# Designing a minibinder against lysozyme

The target is a lysozyme, or possibly one domain of it: MMAKTILDVSRWQGNINWDAVKASGKIDGVMLKTVSTNRKLSKRKDGLYIDPTFERNYAECKRLGIPVGVYYYTYAVSHTSADAELALLKTALTGKTFELPICVDVEDNKLRKLGKQALTDLTAYALATIERWGFYALLYTGLNFGKTRLYMGGAALRKYDVWVAAYRDNKPTPAWSFGMWQYTSTASVPGITGNADLSHAYKDYAAIIAKKGLDRLREGA

The starting design is a minibinder of 64 residues: MTRFERFKERLRERFGPLLEQIDEDAFFEELRQAETGRATLHVLERFLGPFADPAEVQRIKASA

Structure prediction before any mutation:
């Protein structure tokens, strides 16, 4: 199978011309930013917010039949803050379907406050929560961050699929497997002004998710 | 001059007055540590907040 091309976007891509993205034929799926933390941008006391472009971009992907998943950017260094992030994420996912994974983005400098085992365990907790909701959970991290800050091959994480970031021409070869590789953050994509992120996906996530019924919140979740 | 140093200079050119209002050393150290485009943009959001125009920052980054 040829690798599929996955675009990921947030408010940083501005107002996207989705008809042009679709017409280009270059994009096989899209991952959308959802939950993040910024006390200057959020209307909430805890600083959490949902990316303001999420709802529009989700609706456009559905309108055009573009496979769509999401990621959230974790700042959490405790179970309490992880639960707050996950609770808001759950509200963003409620009533929606996704053909691609639900991803935890683990890379923020704040996370370096935690020791490697503590961050590994908290990351596994978030991924397990997403799986319990009935989705395909995915871990995004940088190649170096993963090597130095997470026990990627350890018991807590080795069962979870990985989306690794490494901006280079050849496929990275860490000691752990990954299903998706973000290879650039400076791509030019028809329909998007400025830089965009592109990835190679080595699994047919949409087919896997459809077959296993992992496209929406499970009843009772 | 490195790509990161060019990026810093362009940020100072565009956001000089705002950079005077923040812990500039912490800002640039966090930018240096950022491994990915997302991490870089997240640092920019945290320090510069609602004053940052996403398209403008993307152009600054691309030109460095």
């Amino acid at each position: 199978m040829m690798a599929k091309t996955i675009l990921d976007v947030s408010r940083w891509q501005g107002n996207i011309n989705w008809d042009a993205v679709k017409a280009s034929g270059k994009i096989d799926g899209v991952m959308l930013k959802t939950v993040s933390t910024n006390r200057k941008l959020s209307k909430r006391k805890d600083g959490l917010y949902i990316d303001p472009t999420f709802e529009r971009n989700y609706a456009e992907c559905k309108r055009l039949g573009i496979p769509v998943g999401v990621y959230y950017y974790t700042y959490a260094v405790s179970h309490t803050s992880a639960d707050a992030e996950l609770a808001l994420l759950k509200t963003a996912l409620t009533g929606k379907t996704f053909e691609l994974p639900i991803c935890v983005d683990v890379e923020d400098n704040k996370l370096r406050k935690l020791g490697k085992q503590a961050l590994t365990d908290l990351t596994a907790y978030a991924l397990a929560t997403i799986e319990r909701w009935g989705f395909y959970a995915l871990l995004y991290t940088g190649l170096n961050f993963g090597k130095t800050r997470l026990y990627m091959g350890g018991a807590a994480l080795r069962k979870y699929d990985v989306w690794v970031a490494a901006y280079r021409d050849n496929k990275p070869t860490p000691a752990w497997s990954f299903g998706m590789w973000q290879y650039t953050s400076t791509a030019s994509v028809p329909g998007i002004t400025g830089n965009a992120d592109l990835s190679h996906a080595y699994k047919d996530y949409a087919a896997i998710i459809a077959k296993k019924g992992l496209d929406r919140l499970r009843e009772g979740a | 001059m490195t790509r990161f140093e060019r990026f810093k200079e362009r940020l100072r050119e565009r956001f000089g007055p705002l950079l005077e209002q923040i812990d500039e050393d912490a800002f640039f150290e966090e930018l240096r540590q950022a491994e990915t485009g997302r991490a870089t943009l997240h640092v920019l959001e945290r320090f510069l907040g609602p004053f940052a125009d996403p398209a403008e920052v993307q152009r600054i980054k691309a030109s460095a």

All structures here are computed, and whether a mutation helps or harms binding is a prediction that no measurement has confirmed.

The binder meets the site mainly through helix 3 and the loop before it. From the helix, R38 forms salt bridges with target D8 and D105 amid the rings of target Y71, Y140 and W163. Binder H42 rests against target Y73 and Y75 and hydrogen bonds to D108. In the loop, binder E35 hydrogen bonds to the backbone of target L143, N144 and F145, while binder T36 bonds to target E107. Binder L41, E45 and P54 gather around target W12, and E45 also pairs with target R11.

Each candidate is compared with the baseline, the best design so far. Its mutations are carried forward only if it becomes the new baseline.

## 1. Positions 35 and 38

Modelling E to S at position 35 with R to F at position 38 suggests much poorer binding. No reliable pose emerges, so the new contacts are unknown. Serine is probably too short to reach the target backbone as glutamate does, and phenylalanine offers nothing polar to target D8 and D105. Either could be responsible.

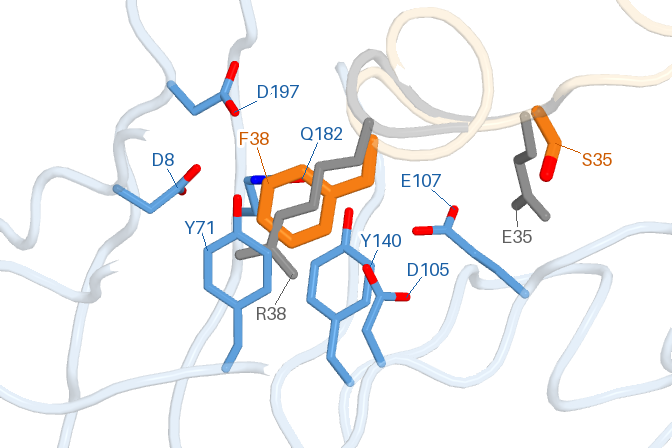
R to F at position 38 and E to S at position 35, with old side chains gray, new ones orange and target residues, including D8, Y71 and D105, blue. Throughout, dashed lines are the polar contacts of just the one model drawn; the description keeps to bonds found in a majority of the models.

## 2. Positions 46 and 58

This candidate has R to A at position 46 and Q to K at position 58. The predicted verdict is an equivalent binder. Position 46, in helix 3, only grazes target N38 and K40 with either side chain. In helix 4, lysine turns a glancing contact with target N195 into packing and a hydrogen bond to its backbone, without evident benefit.

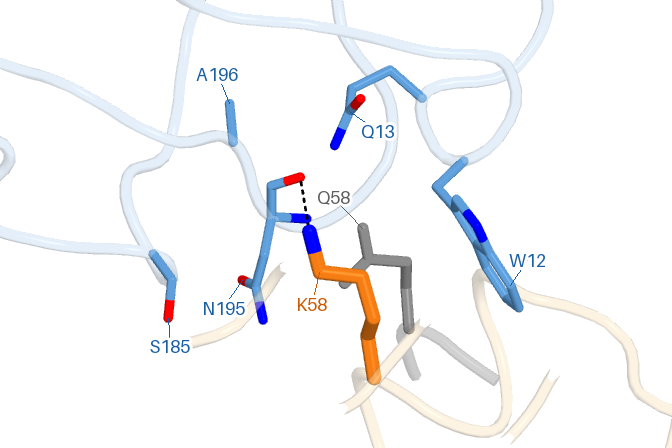
Q to K at position 58, with target W12, Q13 and N195.

## 3. Positions 35 and 46

E to D at position 35 with R to M at position 46 is predicted to weaken binding. Aspartate keeps the bond to the backbone of target F145 but loses those to L143 and N144, while methionine settles against target N38. Since aspartate has the same charge and is one carbon shorter, reach appears to matter at position 35.

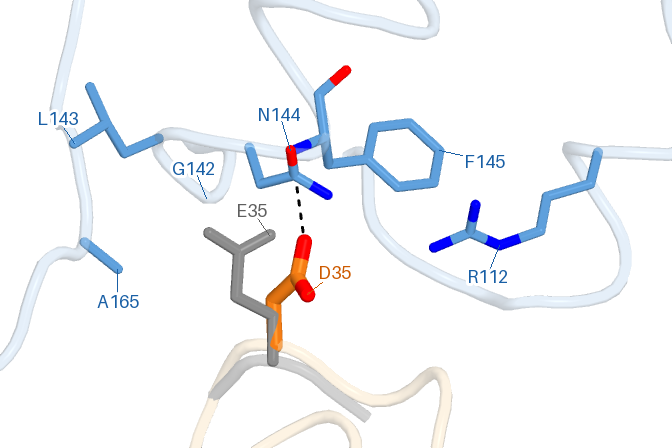
E to D at position 35, with target G142, L143, N144 and F145.

## 4. Positions 37 and 53

Modelling G to S at position 37 with D to T at position 53 suggests better binding. Serine, at the start of helix 3, keeps glycine's backbone hydrogen bond to target Y167, and loop position 53 has no lasting target contact before or after. Elsewhere, binder Q33 gains a backbone bond to target R112, and binder Q58 engages target W12 as binder P54 loosens from it. A small shift in seating may explain the gain. This candidate becomes the baseline, with both mutations kept.

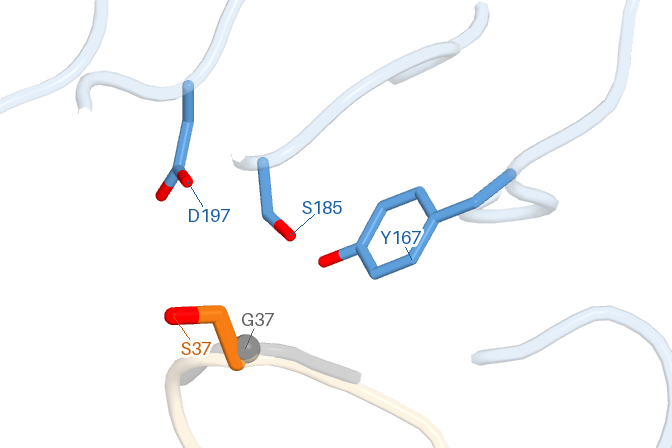
G to S at position 37, with target Y167, S185 and D197.

## 5. Positions 30 and 54

Here the mutations are E to Q at position 30 and P to V at position 54, and the prediction is an impaired binder. In helix 2, position 30 trades its backbone hydrogen bond to target N109 for packing. Valine, in helix 4, sits closer against target W12, but binder Q33 and H42 lose their bonds to target R112 and D108. These polar losses may outweigh the added packing.

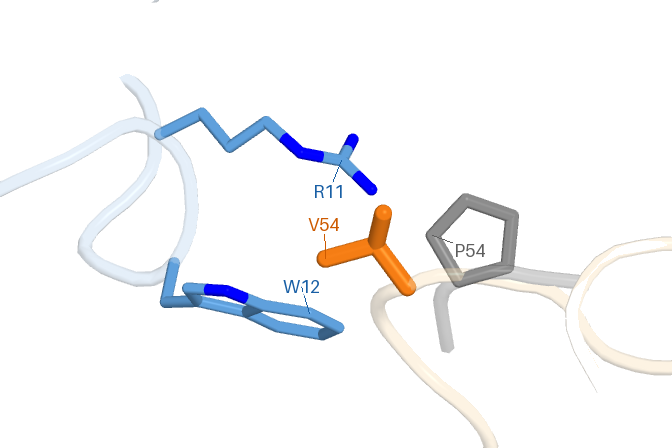
P to V at position 54, with target R11 and W12.

## 6. Positions 30 and 35

E to F at position 30 with E to R at position 35 greatly weakens predicted binding. Phenylalanine merely brushes target N109, and arginine loses the bonds to the backbone of target L143 through F145. Backbone NH groups suit an acceptor such as a carboxylate, so a positively charged donor is probably a poor match.

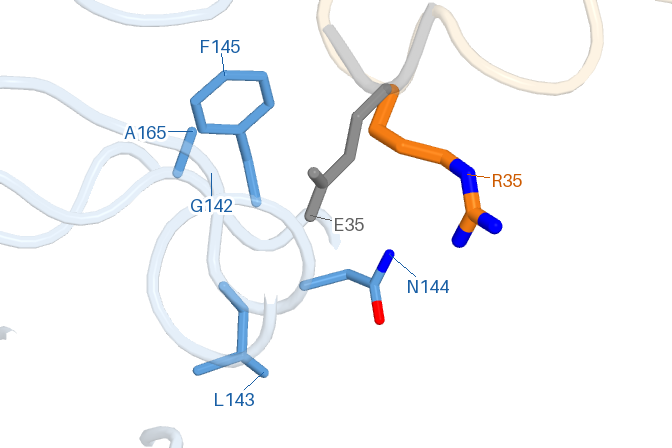
E to R at position 35, with target G142 through F145.

## 7. Positions 37 and 58

Evaluating S to V at position 37 with Q to E at position 58 suggests poorer binding. Valine keeps the backbone bond to target Y167 and adds contact with S185. Binder position 58 moves from target W12 to N195, and binder Q33 loses its bond to target R112. Valine's branching may suit this helix start poorly, though the change at 58 could also be costly.

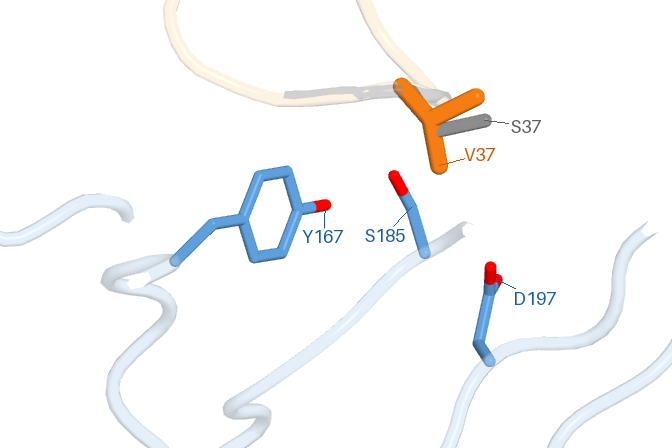
S to V at position 37, with target Y167, S185 and D197.

## 8. Positions 35 and 58

This candidate carries E to A at position 35 and Q to L at position 58. The computed verdict is a severely impaired binder. Alanine cannot make glutamate's hydrogen bonds to the target backbone and only skims target Y167. Leucine gives up glutamine's hold on target W12 and finds no stable partner, so separate parts of the interface loosen at once.

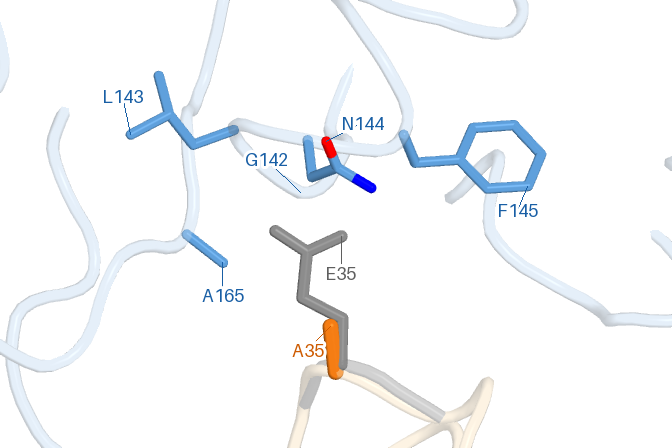
E to A at position 35, with target G142 through F145.

## 9. Positions 30 and 37

E to Q at position 30 with S to P at position 37 is expected to weaken binding sharply. Glutamine loses touch with target N109. Proline lies against target Y167 and S185, but the backbone bond to Y167 disappears, plausibly because proline has no amide hydrogen to donate. A new salt bridge from binder E35 to target R112 does not compensate.

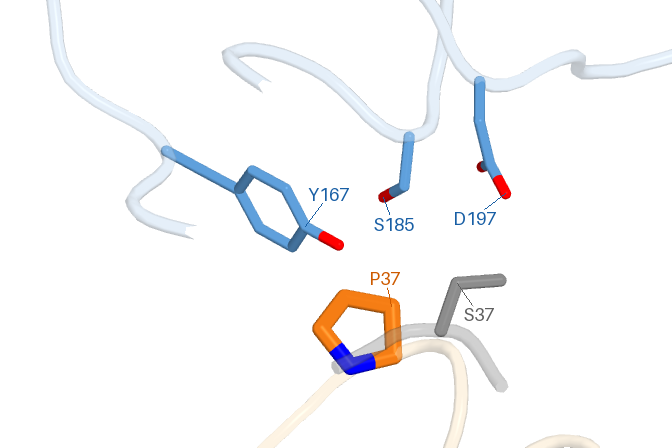
S to P at position 37, with target Y167, S185 and D197.

## 10. Positions 38 and 41

Modelling R to D at position 38 with L to W at position 41 suggests far poorer binding. Aspartate finds a salt bridge with target K33, but forfeits arginine's bridges and brings negative charge close to target D105 and E107. Tryptophan contacts target W12 as leucine does, which leaves the charge reversal as the likelier cause.

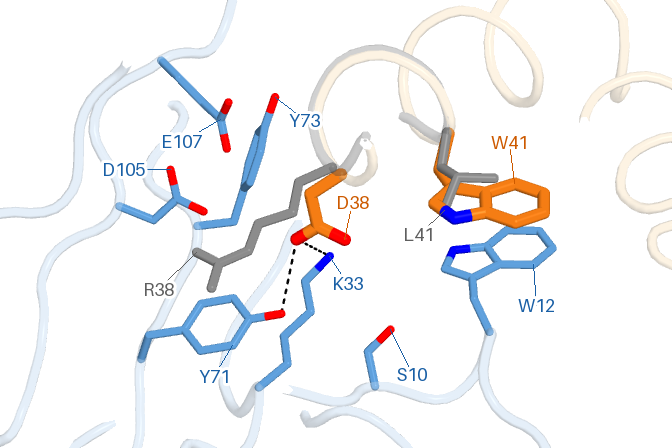
R to D at position 38 and L to W at position 41, with target W12, K33, D105 and E107.

## 11. Positions 43 and 54

With V to E at position 43 and P to V at position 54, the predicted verdict is an impaired binder. Position 43, in helix 3, goes from a faint contact with target N109 to placing a carboxylate near target D108, where repulsion is likely. Valine at 54 again meets target W12, and as it also appears in candidate 5, it may share the blame.

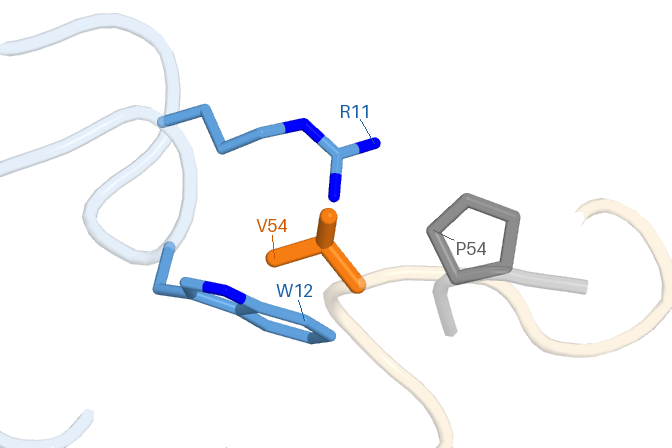
P to V at position 54, with target R11 and W12.

## 12. Positions 33 and 36

Q to S at position 33 with T to V at position 36 strongly weakens predicted binding. In the baseline, binder Q33 touches target R112 from helix 2, and binder T36 hydrogen bonds to target E107. Serine shortens the first side chain, and valine removes the hydroxyl of the second. The candidate cannot be placed on the target with confidence, so the cause remains open.

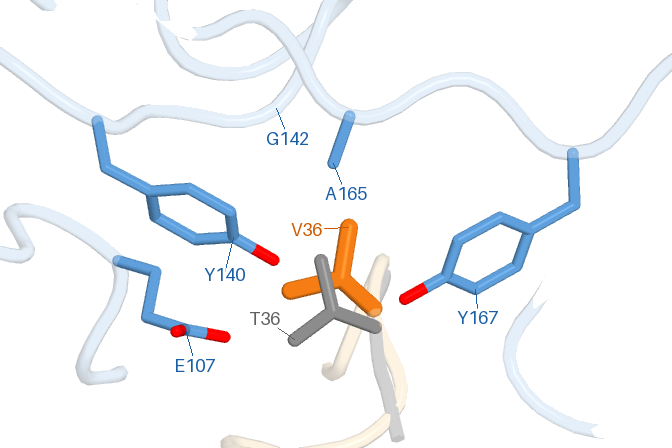
T to V at position 36, with target E107, Y140 and Y167.

## 13. Positions 36 and 45

Evaluating T to A at position 36 with E to D at position 45 suggests essentially unchanged binding. Alanine loses the bond to target E107 and leans on Y167 instead, so a missing hydroxyl alone seems not to explain candidate 12. In helix 3, aspartate preserves glutamate's salt bridge to target R11 and its contacts with target W12 and N38.

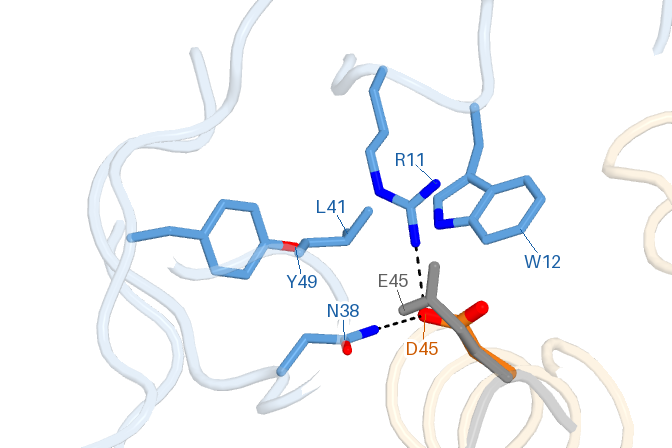
E to D at position 45, with target R11, W12 and N38.

## 14. Positions 30 and 58

This candidate combines E to D at position 30 with Q to L at position 58. It is computed to be an equivalent binder. Aspartate keeps the backbone bond to target N109 and adds a side-chain bond. Leucine stays against target W12 here, though without glutamine's hydrogen bond. This tolerance points to position 35 as the main problem in candidate 8.

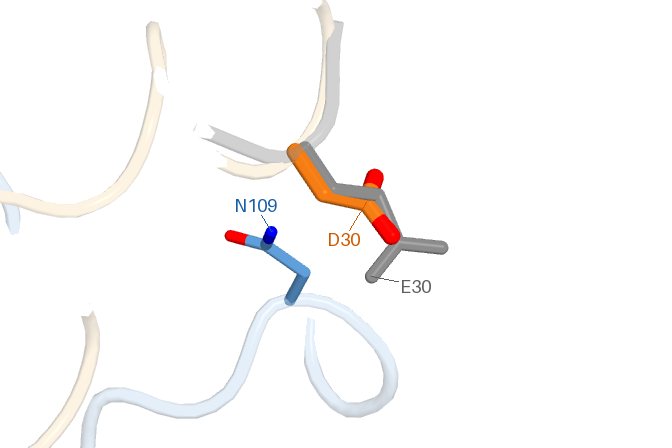
E to D at position 30, with target N109.

## 15. Positions 30 and 35

E to D at position 30 with E to N at position 35 is predicted to weaken binding. Aspartate, tolerated in candidate 14, retains the backbone bond to target N109. Asparagine, shorter than glutamate and neutral, leaves target G142 through F145 and only grazes R112. That is probably the main cost, although binder Q33 and H42 also lose hydrogen bonds.

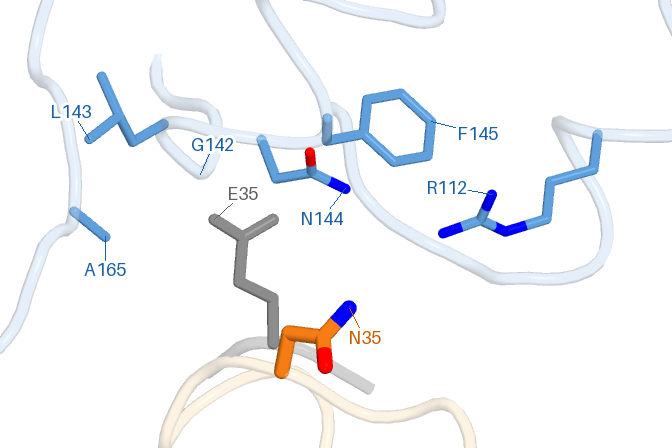
E to N at position 35, with target R112 and G142 through F145.

## 16. Positions 34 and 41

Modelling A to G at position 34 with L to A at position 41 suggests poorer binding. Loop position 34 remains at the fringe of target N109, and alanine at 41 still touches target W12, so the direct contacts explain little. Glycine may loosen the loop, and alanine presumably covers less of the tryptophan ring.

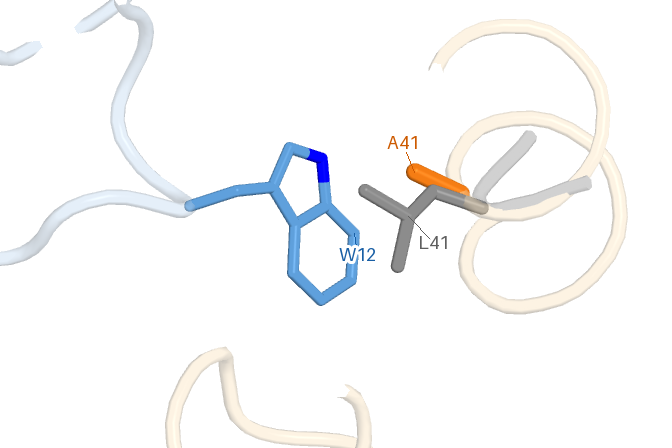
L to A at position 41, with target W12.

## 17. Positions 35 and 45

For E to Q at position 35 with E to R at position 45, the predicted verdict is a greatly impaired binder. There is no dependable pose, so the reasoning rests on chemistry. Glutamine keeps glutamate's length but lacks the charge that suits backbone amides, and arginine would replace the salt bridge to target R11 with like charges side by side.

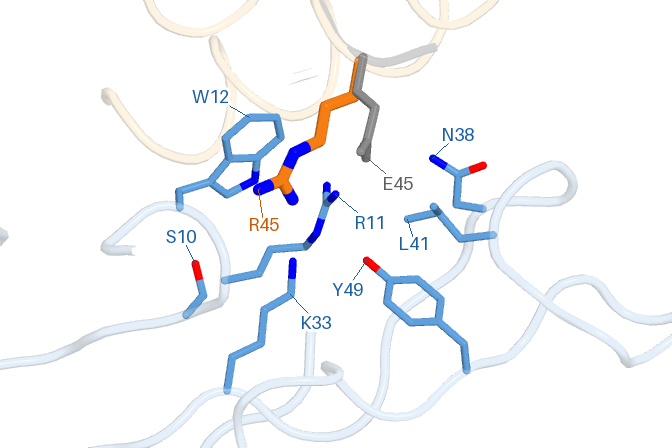
E to R at position 45, laid onto the baseline's pose, with target R11, W12 and K33.

## 18. Positions 38 and 41

R to H at position 38 with L to Y at position 41 improves predicted binding. Histidine replaces arginine's salt bridges with hydrogen bonds to target D8, Y71, D105 and D197, and nestles among target Y71, Y73 and Y140. A compact polar ring seems to suit both the acids and the aromatics. Tyrosine maintains the contact with target W12 and may contribute too. Binder S37 gains a bond to target D197, while binder E30 and Q33 lose their backbone bonds to the target. This candidate becomes the baseline.

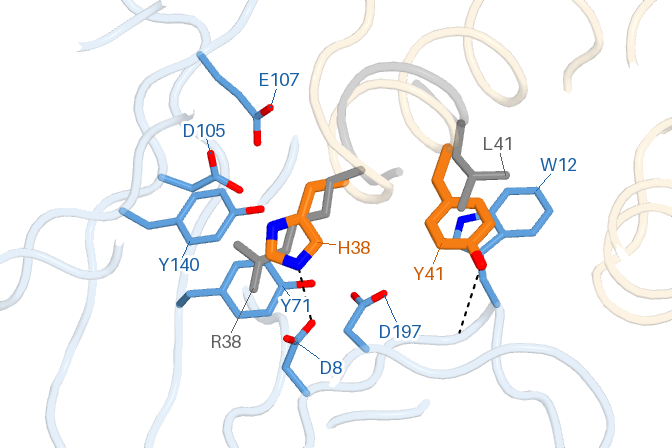
R to H at position 38 and L to Y at position 41, with target D8, W12, Y71, D105 and D197.

## What this target wants from a binder

The best design overall is candidate 18: MTRFERFKERLRERFGPLLEQIDEDAFFEELRQAETSHATYHVLERFLGPFATPAEVQRIKASA

It carries S37, H38, Y41 and T53. Its interface is modelled with confidence, and it is predicted to bind far better than the starting design.

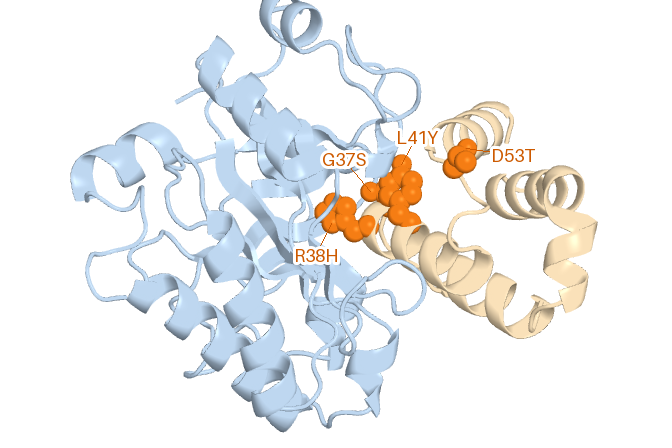
The final complex, with the target pale blue, the binder pale orange and side chains that differ from the start as orange spheres.

Because the mutations come in pairs, preferences at single positions are inferences. The predictions most consistently favor glutamate at binder position 35, whose length and charge suit the backbone of target L143 through F145. Every candidate that replaces it fares worse.

At position 38, they favor a hydrogen bond donor that can also lie against aromatic rings: arginine serves, and histidine does better when paired with Y41. Position 37 appears to want a small residue with a free backbone NH, such as serine. Around target W12, the favored designs have leucine or tyrosine at 41, proline at 54, and an acid of either length at 45 to pair with target R11. Binder H42 also supports the interface, though no mutation tests it. Positions 30, 36, 46 and 58 each accept some substitutions.

The predictions disfavor acids at 38 or 43, close to the target's own acids, and valine or proline at 37. Phenylalanine at 38, alanine at 41, arginine at 45, and serine at 33 combined with valine at 36 also warrant caution. Across these models, added packing seldom makes up for disturbing the central polar contacts.